Biochemist: The target is cytidine deaminase from the Terrabacteria group: MKNKQNKALYRGLLELAAQARELAYAPYSNYQVGAAVVGKSGKIYTGCNIENASYGLTVCAERNAIFKGVTEGEKEFVALAVVTTNVGSPCGACRQVASEFMQPNTPVILSDDRLEKFRIFSLADLLPDGFTPQRLREGQGRRQKKDRKTTKL

The starting minibinder, our first template, is: MRRRRKRDRVLANGYSEESGNLVFIFREDGKLYQASWNVNSPDAGNVDQPGVRVREVSKEEAIEIAEETFDDPEQVEKLMEYLEED

Computed backbone of the complex, before any changes:
Amino acid sequence: MKNKQNKALYRGLLELAAQARELAYAPYSNYQVGAAVVGKSGKIYTGCNIENASYGLTVCAERNAIFKGVTEGEKEFVALAVVTTNVGSPCGACRQVASEFMQPNTPVILSDDRLEKFRIFSLADLLPDGFTPQRLREGQGRRQKKDRKTTKL
Amino acid sequence: MRRRRKRDRVLANGYSEESGNLVFIFREDGKLYQASWNVNSPDAGNVDQPGVRVREVSKEEAIEIAEETFDDPEQVEKLMEYLEED
């Protein structure tokens, strides 16, 4: 998977996520996050984290980007890029929200803020055997398939 | 020592409804590139093979791509500003 073509896509999305990260409101954690999602329409939506003194009201960058796209008519996203200081992974809530609008093999690209280190996952890697609309609709209870049980630990 | 750069960065992006491509114009190591990704392809959500094509382009080609492909005039203007900077 490592070739210039895939890197160009990931770099493009990561640059947009990094620009969004600069607008983060994170006075309590000082952990700024930016995200970019690509809608099935071809449009890109960005978001940054917005903290609240009541921490349960904080909304992560990933959800802000996804919700922006959904409120503009998107029903499915085909990539998610996230920029943090330390190549941080999305939190569980963000993974679950992403799974509502993305197929299991959708790329999730995580990078540091200098865009020098990045990791690429499928959504299924981050939320294995997850509760998704596809699983609910199929009535099978799972879309599974290979299980690499070692990565989550 | 280190150089003065024209920074590595995305200069503009746009979507072509005609081709179904998301297009980035970006600079890397002082050169300009077009990356094209078909979001309607069966592989668009496939982490292993997303189907991106990349080619080096000249300044004139980058402008032409943006003017012909991008439906957002703000992205064309942004590209032109970056291309004028050192």

Structural biologist: Every structure and outcome here is computed, with no experimental confirmation.

Biochemist: Binder Val10 rests against target Glu15, and Tyr15 against target Ser41 and Gly42. Would asparagine in place of Val10 and serine in place of Tyr15 hurt the grip?

Structural biologist: No, predicted binding holds about steady, so the template stays. Asn10 hydrogen-bonds to Glu15, while Ser15 hardly reaches the target. New contacts from binder Leu11 and Glu17 may compensate.

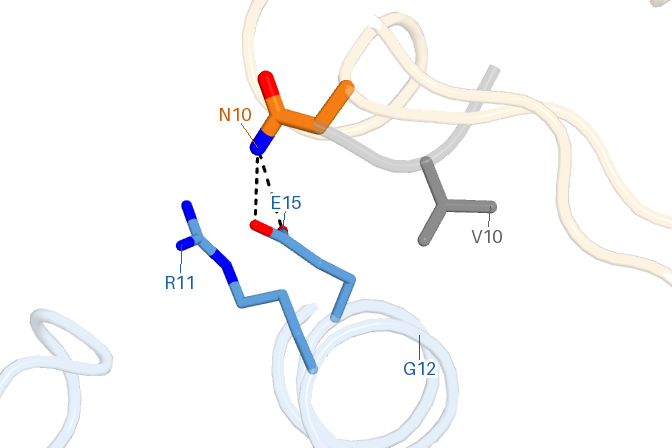
Asparagine (orange) in place of Val10 (gray), with target Arg11, Gly12 and Glu15 (blue). Each close-up shows one of several predicted models, with close polar atoms joined by dashes; the text goes by what most predictions agree on, which may be fewer bonds.

Biochemist: Binder Asn13, on the first strand, grazes target Leu16 and Ile44; loop residue Val39 meets target Gly42. How does a mutant with tyrosine in place of Asn13 and leucine in place of Val39 bind?

Structural biologist: More tightly, by prediction, and it becomes the template. Tyr13 packs against Leu16 and Ile44, while Leu39 only skims the target. Covering that hydrophobic pair probably helps, though neither replacement is tested alone.

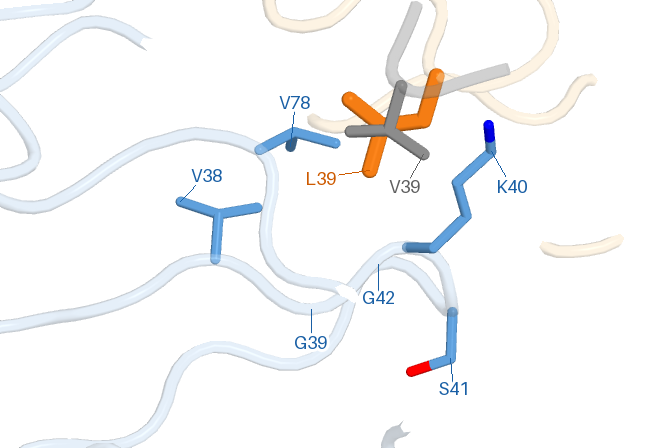
Leucine in place of Val39, with target Val38, Gly42 and Val78.

Biochemist: Binder Asp8 brushes target Arg11 and Glu15; Leu22, on the second strand, sits against target Val38 and Ile44. How do glutamate in place of Asp8 and phenylalanine in place of Leu22 fare?

Structural biologist: Far worse, with no reliable binding arrangement predicted. The ring may be too bulky for leucine's space.

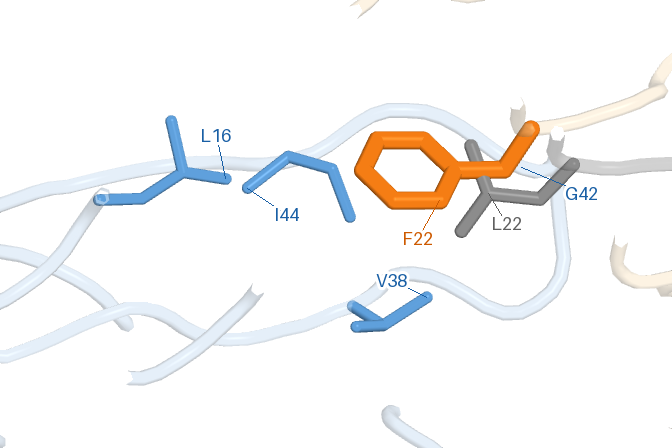
Phenylalanine in place of Leu22, with target Leu16, Val38 and Ile44.

Biochemist: Binder Val10 contacts target Gly12 and Glu15, and Tyr15 still covers target Ser41 and Gly42. Would lysine in place of Val10 and leucine in place of Tyr15 compromise the hold?

Structural biologist: Yes, the predicted hold loosens. Lys10 finds no lasting partner, and Leu15 keeps only Gly42. Neighboring binder residues gain contacts, apparently too little to compensate.

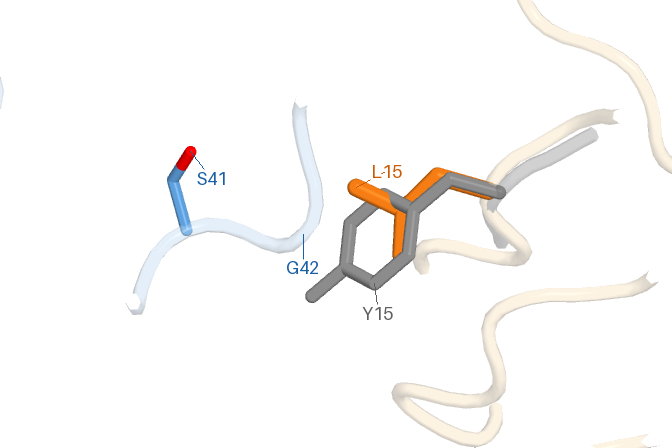
Leucine in place of Tyr15, with target Ser41 and Gly42.

Biochemist: Binder Val47 pairs backbones with target Asn105 and touches Pro107 and Ser122; Val54 meets target Gln5. Should aspartate in place of Val47 and histidine in place of Val54 leave binding intact?

Structural biologist: No, expect a large change for the worse, with no dependable placement of the binder. Burying a charge against Pro107 could be costly.

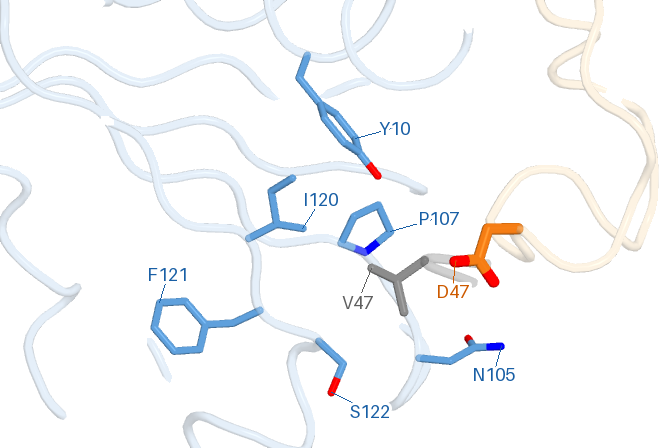
Aspartate in place of Val47, overlaid on the earlier pose, with target Asn105, Pro107 and Ser122.

Biochemist: Binder Phe24 lies over target Gly12, and Leu39 skims the target around Gly42 and Val78. Would tryptophan in place of Phe24 and alanine in place of Leu39 hurt the grip?

Structural biologist: Yes, predicted binding weakens greatly, and no convincing complex emerges. Glycine leaves a shallow space on the helix that may fit phenylalanine but not tryptophan.

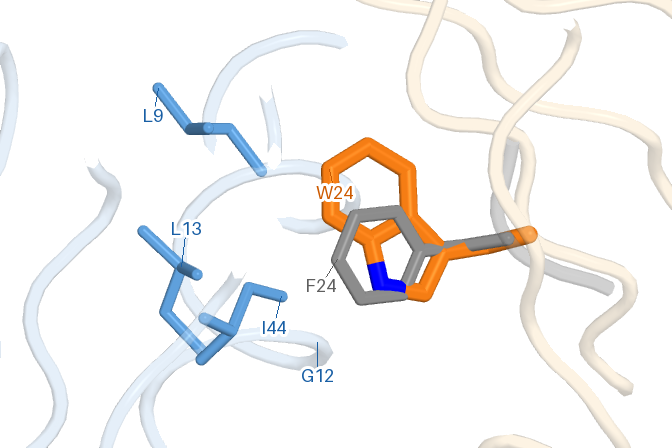
Tryptophan in place of Phe24, with target Leu9, Gly12 and Leu13.

Biochemist: Binder Val10's backbone hydrogen-bonds to target Glu15, while Leu39 makes only glancing contact. How does binding compare with arginine in place of Val10 and phenylalanine in place of Leu39?

Structural biologist: It is predicted to be weaker. Phe39 reaches target Val78, but Arg10 disengages and the binder shifts, losing contacts with target Ser41 and Gln5. Those losses may outweigh the gain.

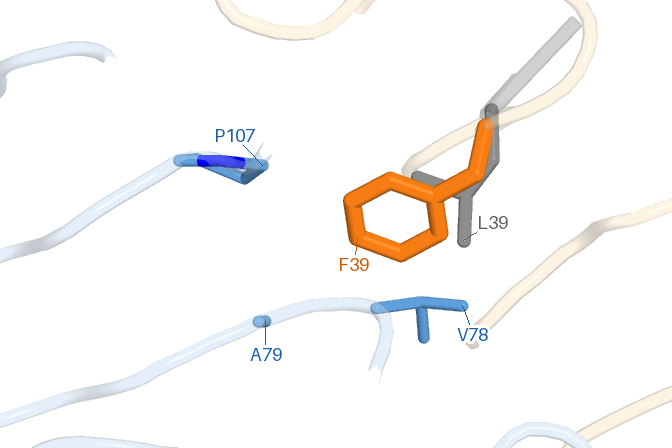
Phenylalanine in place of Leu39, the old binder overlaid on the new pose, with target Val78, Ala79 and Pro107.

Biochemist: Back at binder Phe24, over target Gly12, and the lightly engaged Leu39, how do histidine in place of Phe24 and alanine in place of Leu39 fare?

Structural biologist: Far worse, without a trustworthy predicted fit. Histidine may be too polar here, but both Phe24 mutants carry Ala39, so the blame is uncertain.

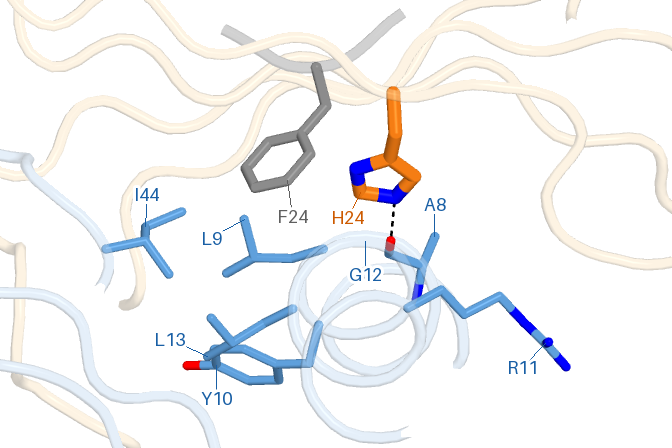
Histidine in place of Phe24, with target Gly12, Leu13 and Ile44.

Biochemist: Binder Arg9 grazes target Glu15, as Leu39 does target Gly42. Would tyrosine in place of Arg9 and tyrosine in place of Leu39 compromise the hold?

Structural biologist: Yes, the modelled hold weakens. Tyr9 engages target Arg11 and Glu15, and Tyr39 hydrogen-bonds to target Ser41. However, binder Val47 trades its backbone bond with target Asn105 for one with Tyr10, possibly a poor exchange.

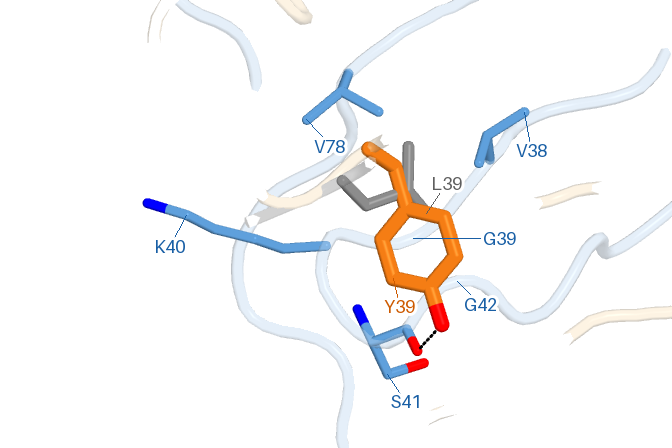
Tyrosine in place of Leu39, with target Ser41, Gly42 and Val78.

Biochemist: Binder Phe26 rests on target Ala8, which Ala35 just brushes. Should arginine in place of Phe26 and proline in place of Ala35 change binding?

Structural biologist: Expect it to change much for the worse; no clear pose emerges. Proline may disrupt the third strand, and arginine puts charge at a hydrophobic contact.

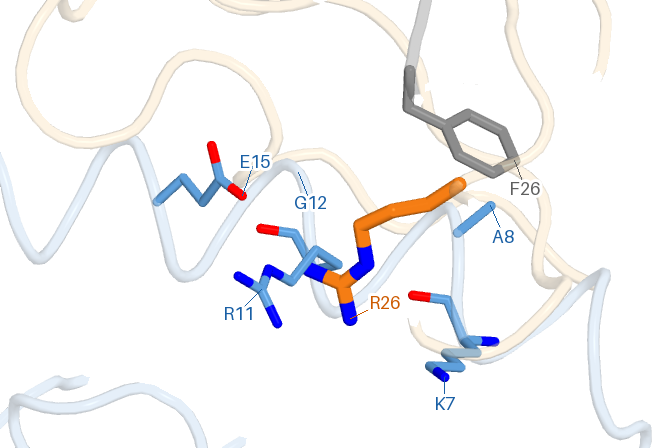
Arginine in place of Phe26, overlaid on the earlier pose, with target Lys7, Ala8 and Arg11.

Biochemist: Binder Arg7 has no stable target contact, and Arg9 hardly reaches target Glu15. Would leucine in place of Arg7 and threonine in place of Arg9 hurt the grip?

Structural biologist: No, the predicted grip improves, making this the template. Leu7's backbone hydrogen-bonds to target Arg11, and Thr9 bonds to Glu15 through both backbone and side chain. Binder Asp8 gains a bond to target Gln19, despite nearing Glu15's like charge. The loop seems better seated on the helix.

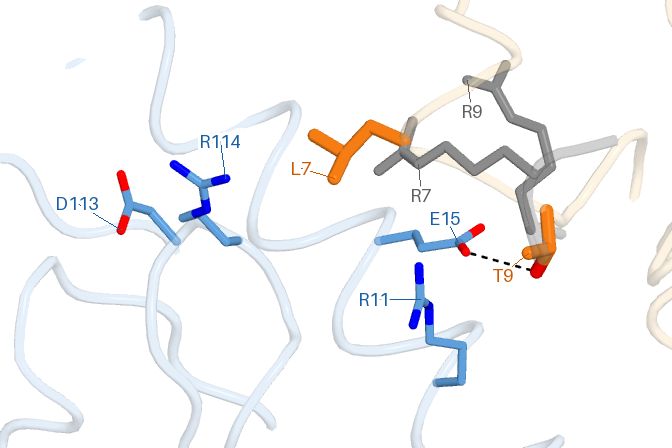
Threonine in place of Arg9 and leucine in place of Arg7, with target Arg11 and Glu15.

Biochemist: With binder Asp8 bonded to target Gln19, and Val47 against target Asn105, Pro107 and Ser122, how do proline in place of Asp8 and alanine in place of Val47 fare?

Structural biologist: Far worse in the prediction. Ala47 keeps most contacts, but Pro8 meets target Arg11 instead, and binder Thr9 loses its side-chain bond to target Glu15. Proline probably distorts the loop.

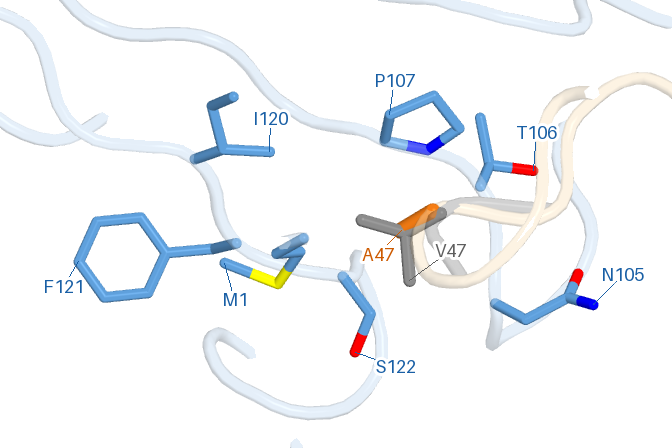
Alanine in place of Val47, with target Asn105, Pro107 and Ser122.

Biochemist: Binder Arg3 brushes target Gln19, and Asn46 leans on target Asn105. Would phenylalanine in place of Arg3 and phenylalanine in place of Asn46 compromise the hold?

Structural biologist: Yes, severely, by prediction, leaving the binder's position uncertain. Those modest contacts don't explain why.

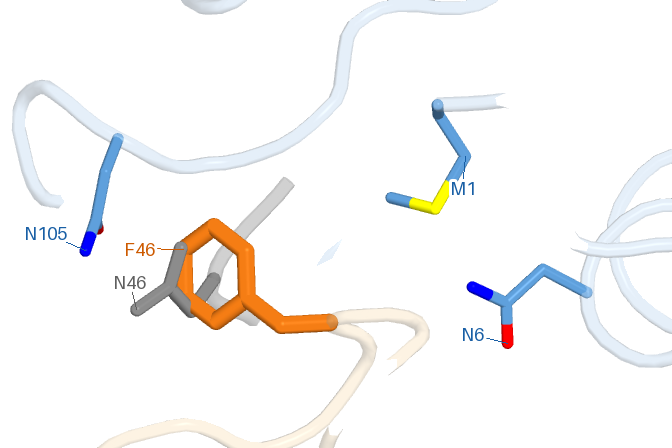
Phenylalanine in place of Asn46, overlaid on the earlier pose, with target Met1, Asn6 and Asn105.

Biochemist: Binder Tyr13 covers target Leu16 and Ile44, and Phe26 covers target Ala8. Should proline in place of Tyr13 and tyrosine in place of Phe26 leave binding intact?

Structural biologist: No, predicted binding falls sharply. Both keep their partners, but binder Asp8 loses target Glu15 and Gln19. Proline in the strand may displace the preceding loop.

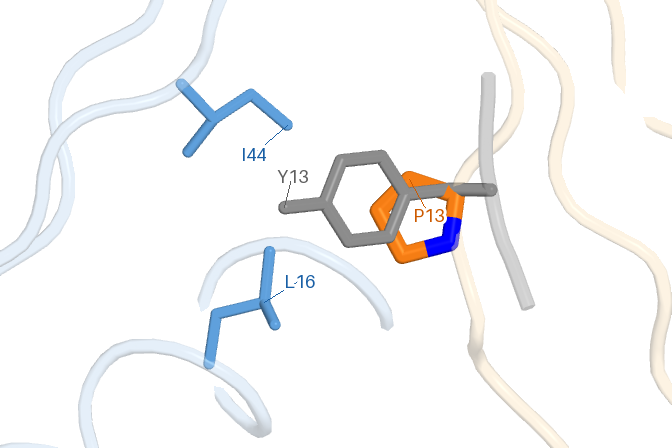
Proline in place of Tyr13, with target Leu16 and Ile44.

Biochemist: Binder Tyr15 touches target Ser41 and Gly42, and Val52 touches target Gln5, Asn6 and Leu9. Would threonine in place of Tyr15 and tyrosine in place of Val52 hurt the grip?

Structural biologist: Yes, the computed grip is far weaker. Thr15 bonds to Gly42's backbone, Tyr52 loses Asn6, and binder Asp8 and Thr9 lose hydrogen bonds to the helix, suggesting that the disturbance spreads.

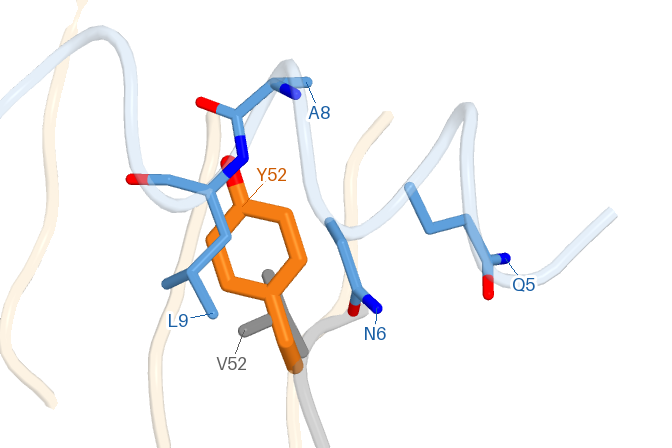
Tyrosine in place of Val52, with target Gln5, Asn6 and Leu9.

Biochemist: Binder Leu39 skims target Val38 and Val78, while Gly45 pairs backbones with target Thr106. How does a mutant with aspartate in place of Leu39 and phenylalanine in place of Gly45 bind?

Structural biologist: Far more weakly, by prediction, with no credible pose. The loop may need glycine's flexibility, and aspartate may suit those valines poorly.

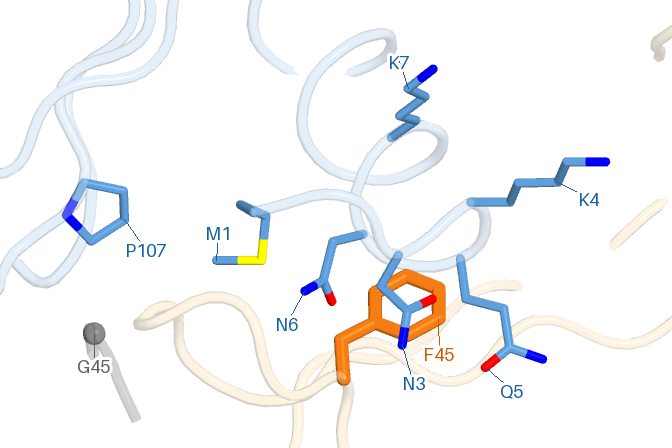
Phenylalanine in place of Gly45, overlaid on the earlier pose, with target Met1, Asn6 and Pro107.

Biochemist: Binder Pro50 grazes target Asn6, and Arg53 grazes target Gln5. How do leucine in place of Pro50 and glutamate in place of Arg53 fare?

Structural biologist: Better in the prediction, so both join the template. Leu50 packs against target Asn6, Tyr10 and Pro107, while Glu53 stays peripheral. The added hydrophobic contact plausibly helps, though the charge reversal could contribute.

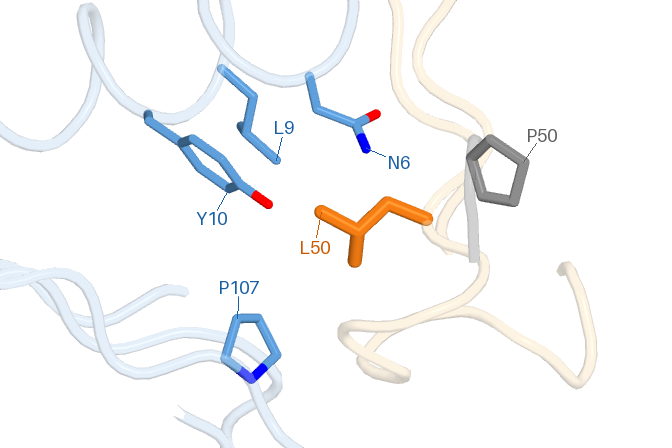
Leucine in place of Pro50, the old binder overlaid on the new pose, with target Asn6, Tyr10 and Pro107.

Biochemist: Which design is best overall?

Structural biologist: The one carrying Leu7, Thr9, Tyr13, Leu39, Leu50 and Glu53. It has a confidently modelled interface and is predicted to bind far better than the start: MRRRRKLDTVLAYGYSEESGNLVFIFREDGKLYQASWNLNSPDAGNVDQLGVEVREVSKEEAIEIAEETFDDPEQVEKLMEYLEED

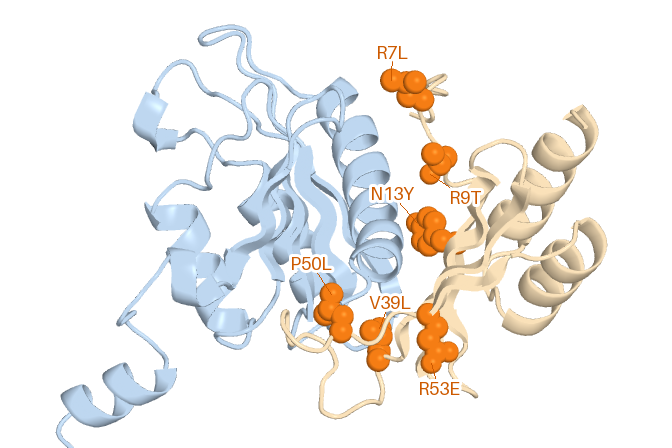
The final complex, target pale blue and binder pale orange, with side chains changed from the start as orange spheres.

Biochemist: What does this target want from a binder?

Structural biologist: The predictions favor a hydrophobic sheet face: binder Tyr13, Leu22, Phe24, Phe26 and Trp37 over the target's helix from Ala8 to Leu16 and its Val38, Ile44 and Val78, with binder Tyr15 at the edge. They favor binder residues 7 to 10 hydrogen-bonding to target Arg11, Glu15 and Gln19, largely through backbone, helped by short polar side chains at 8 and 9. Binder Gly45 and Val47 pair backbones with target Thr106 and Asn105, while aliphatic residues at 47, 50 and 52 add packing.

Because replacements come in pairs, individual warnings are tentative. In the binder, the predictions discourage proline at 8, 13 or 35, long positive side chains at 10, charge at 26 or 47, extra bulk at 22, 45, 46 or 52, and tryptophan or histidine at 24.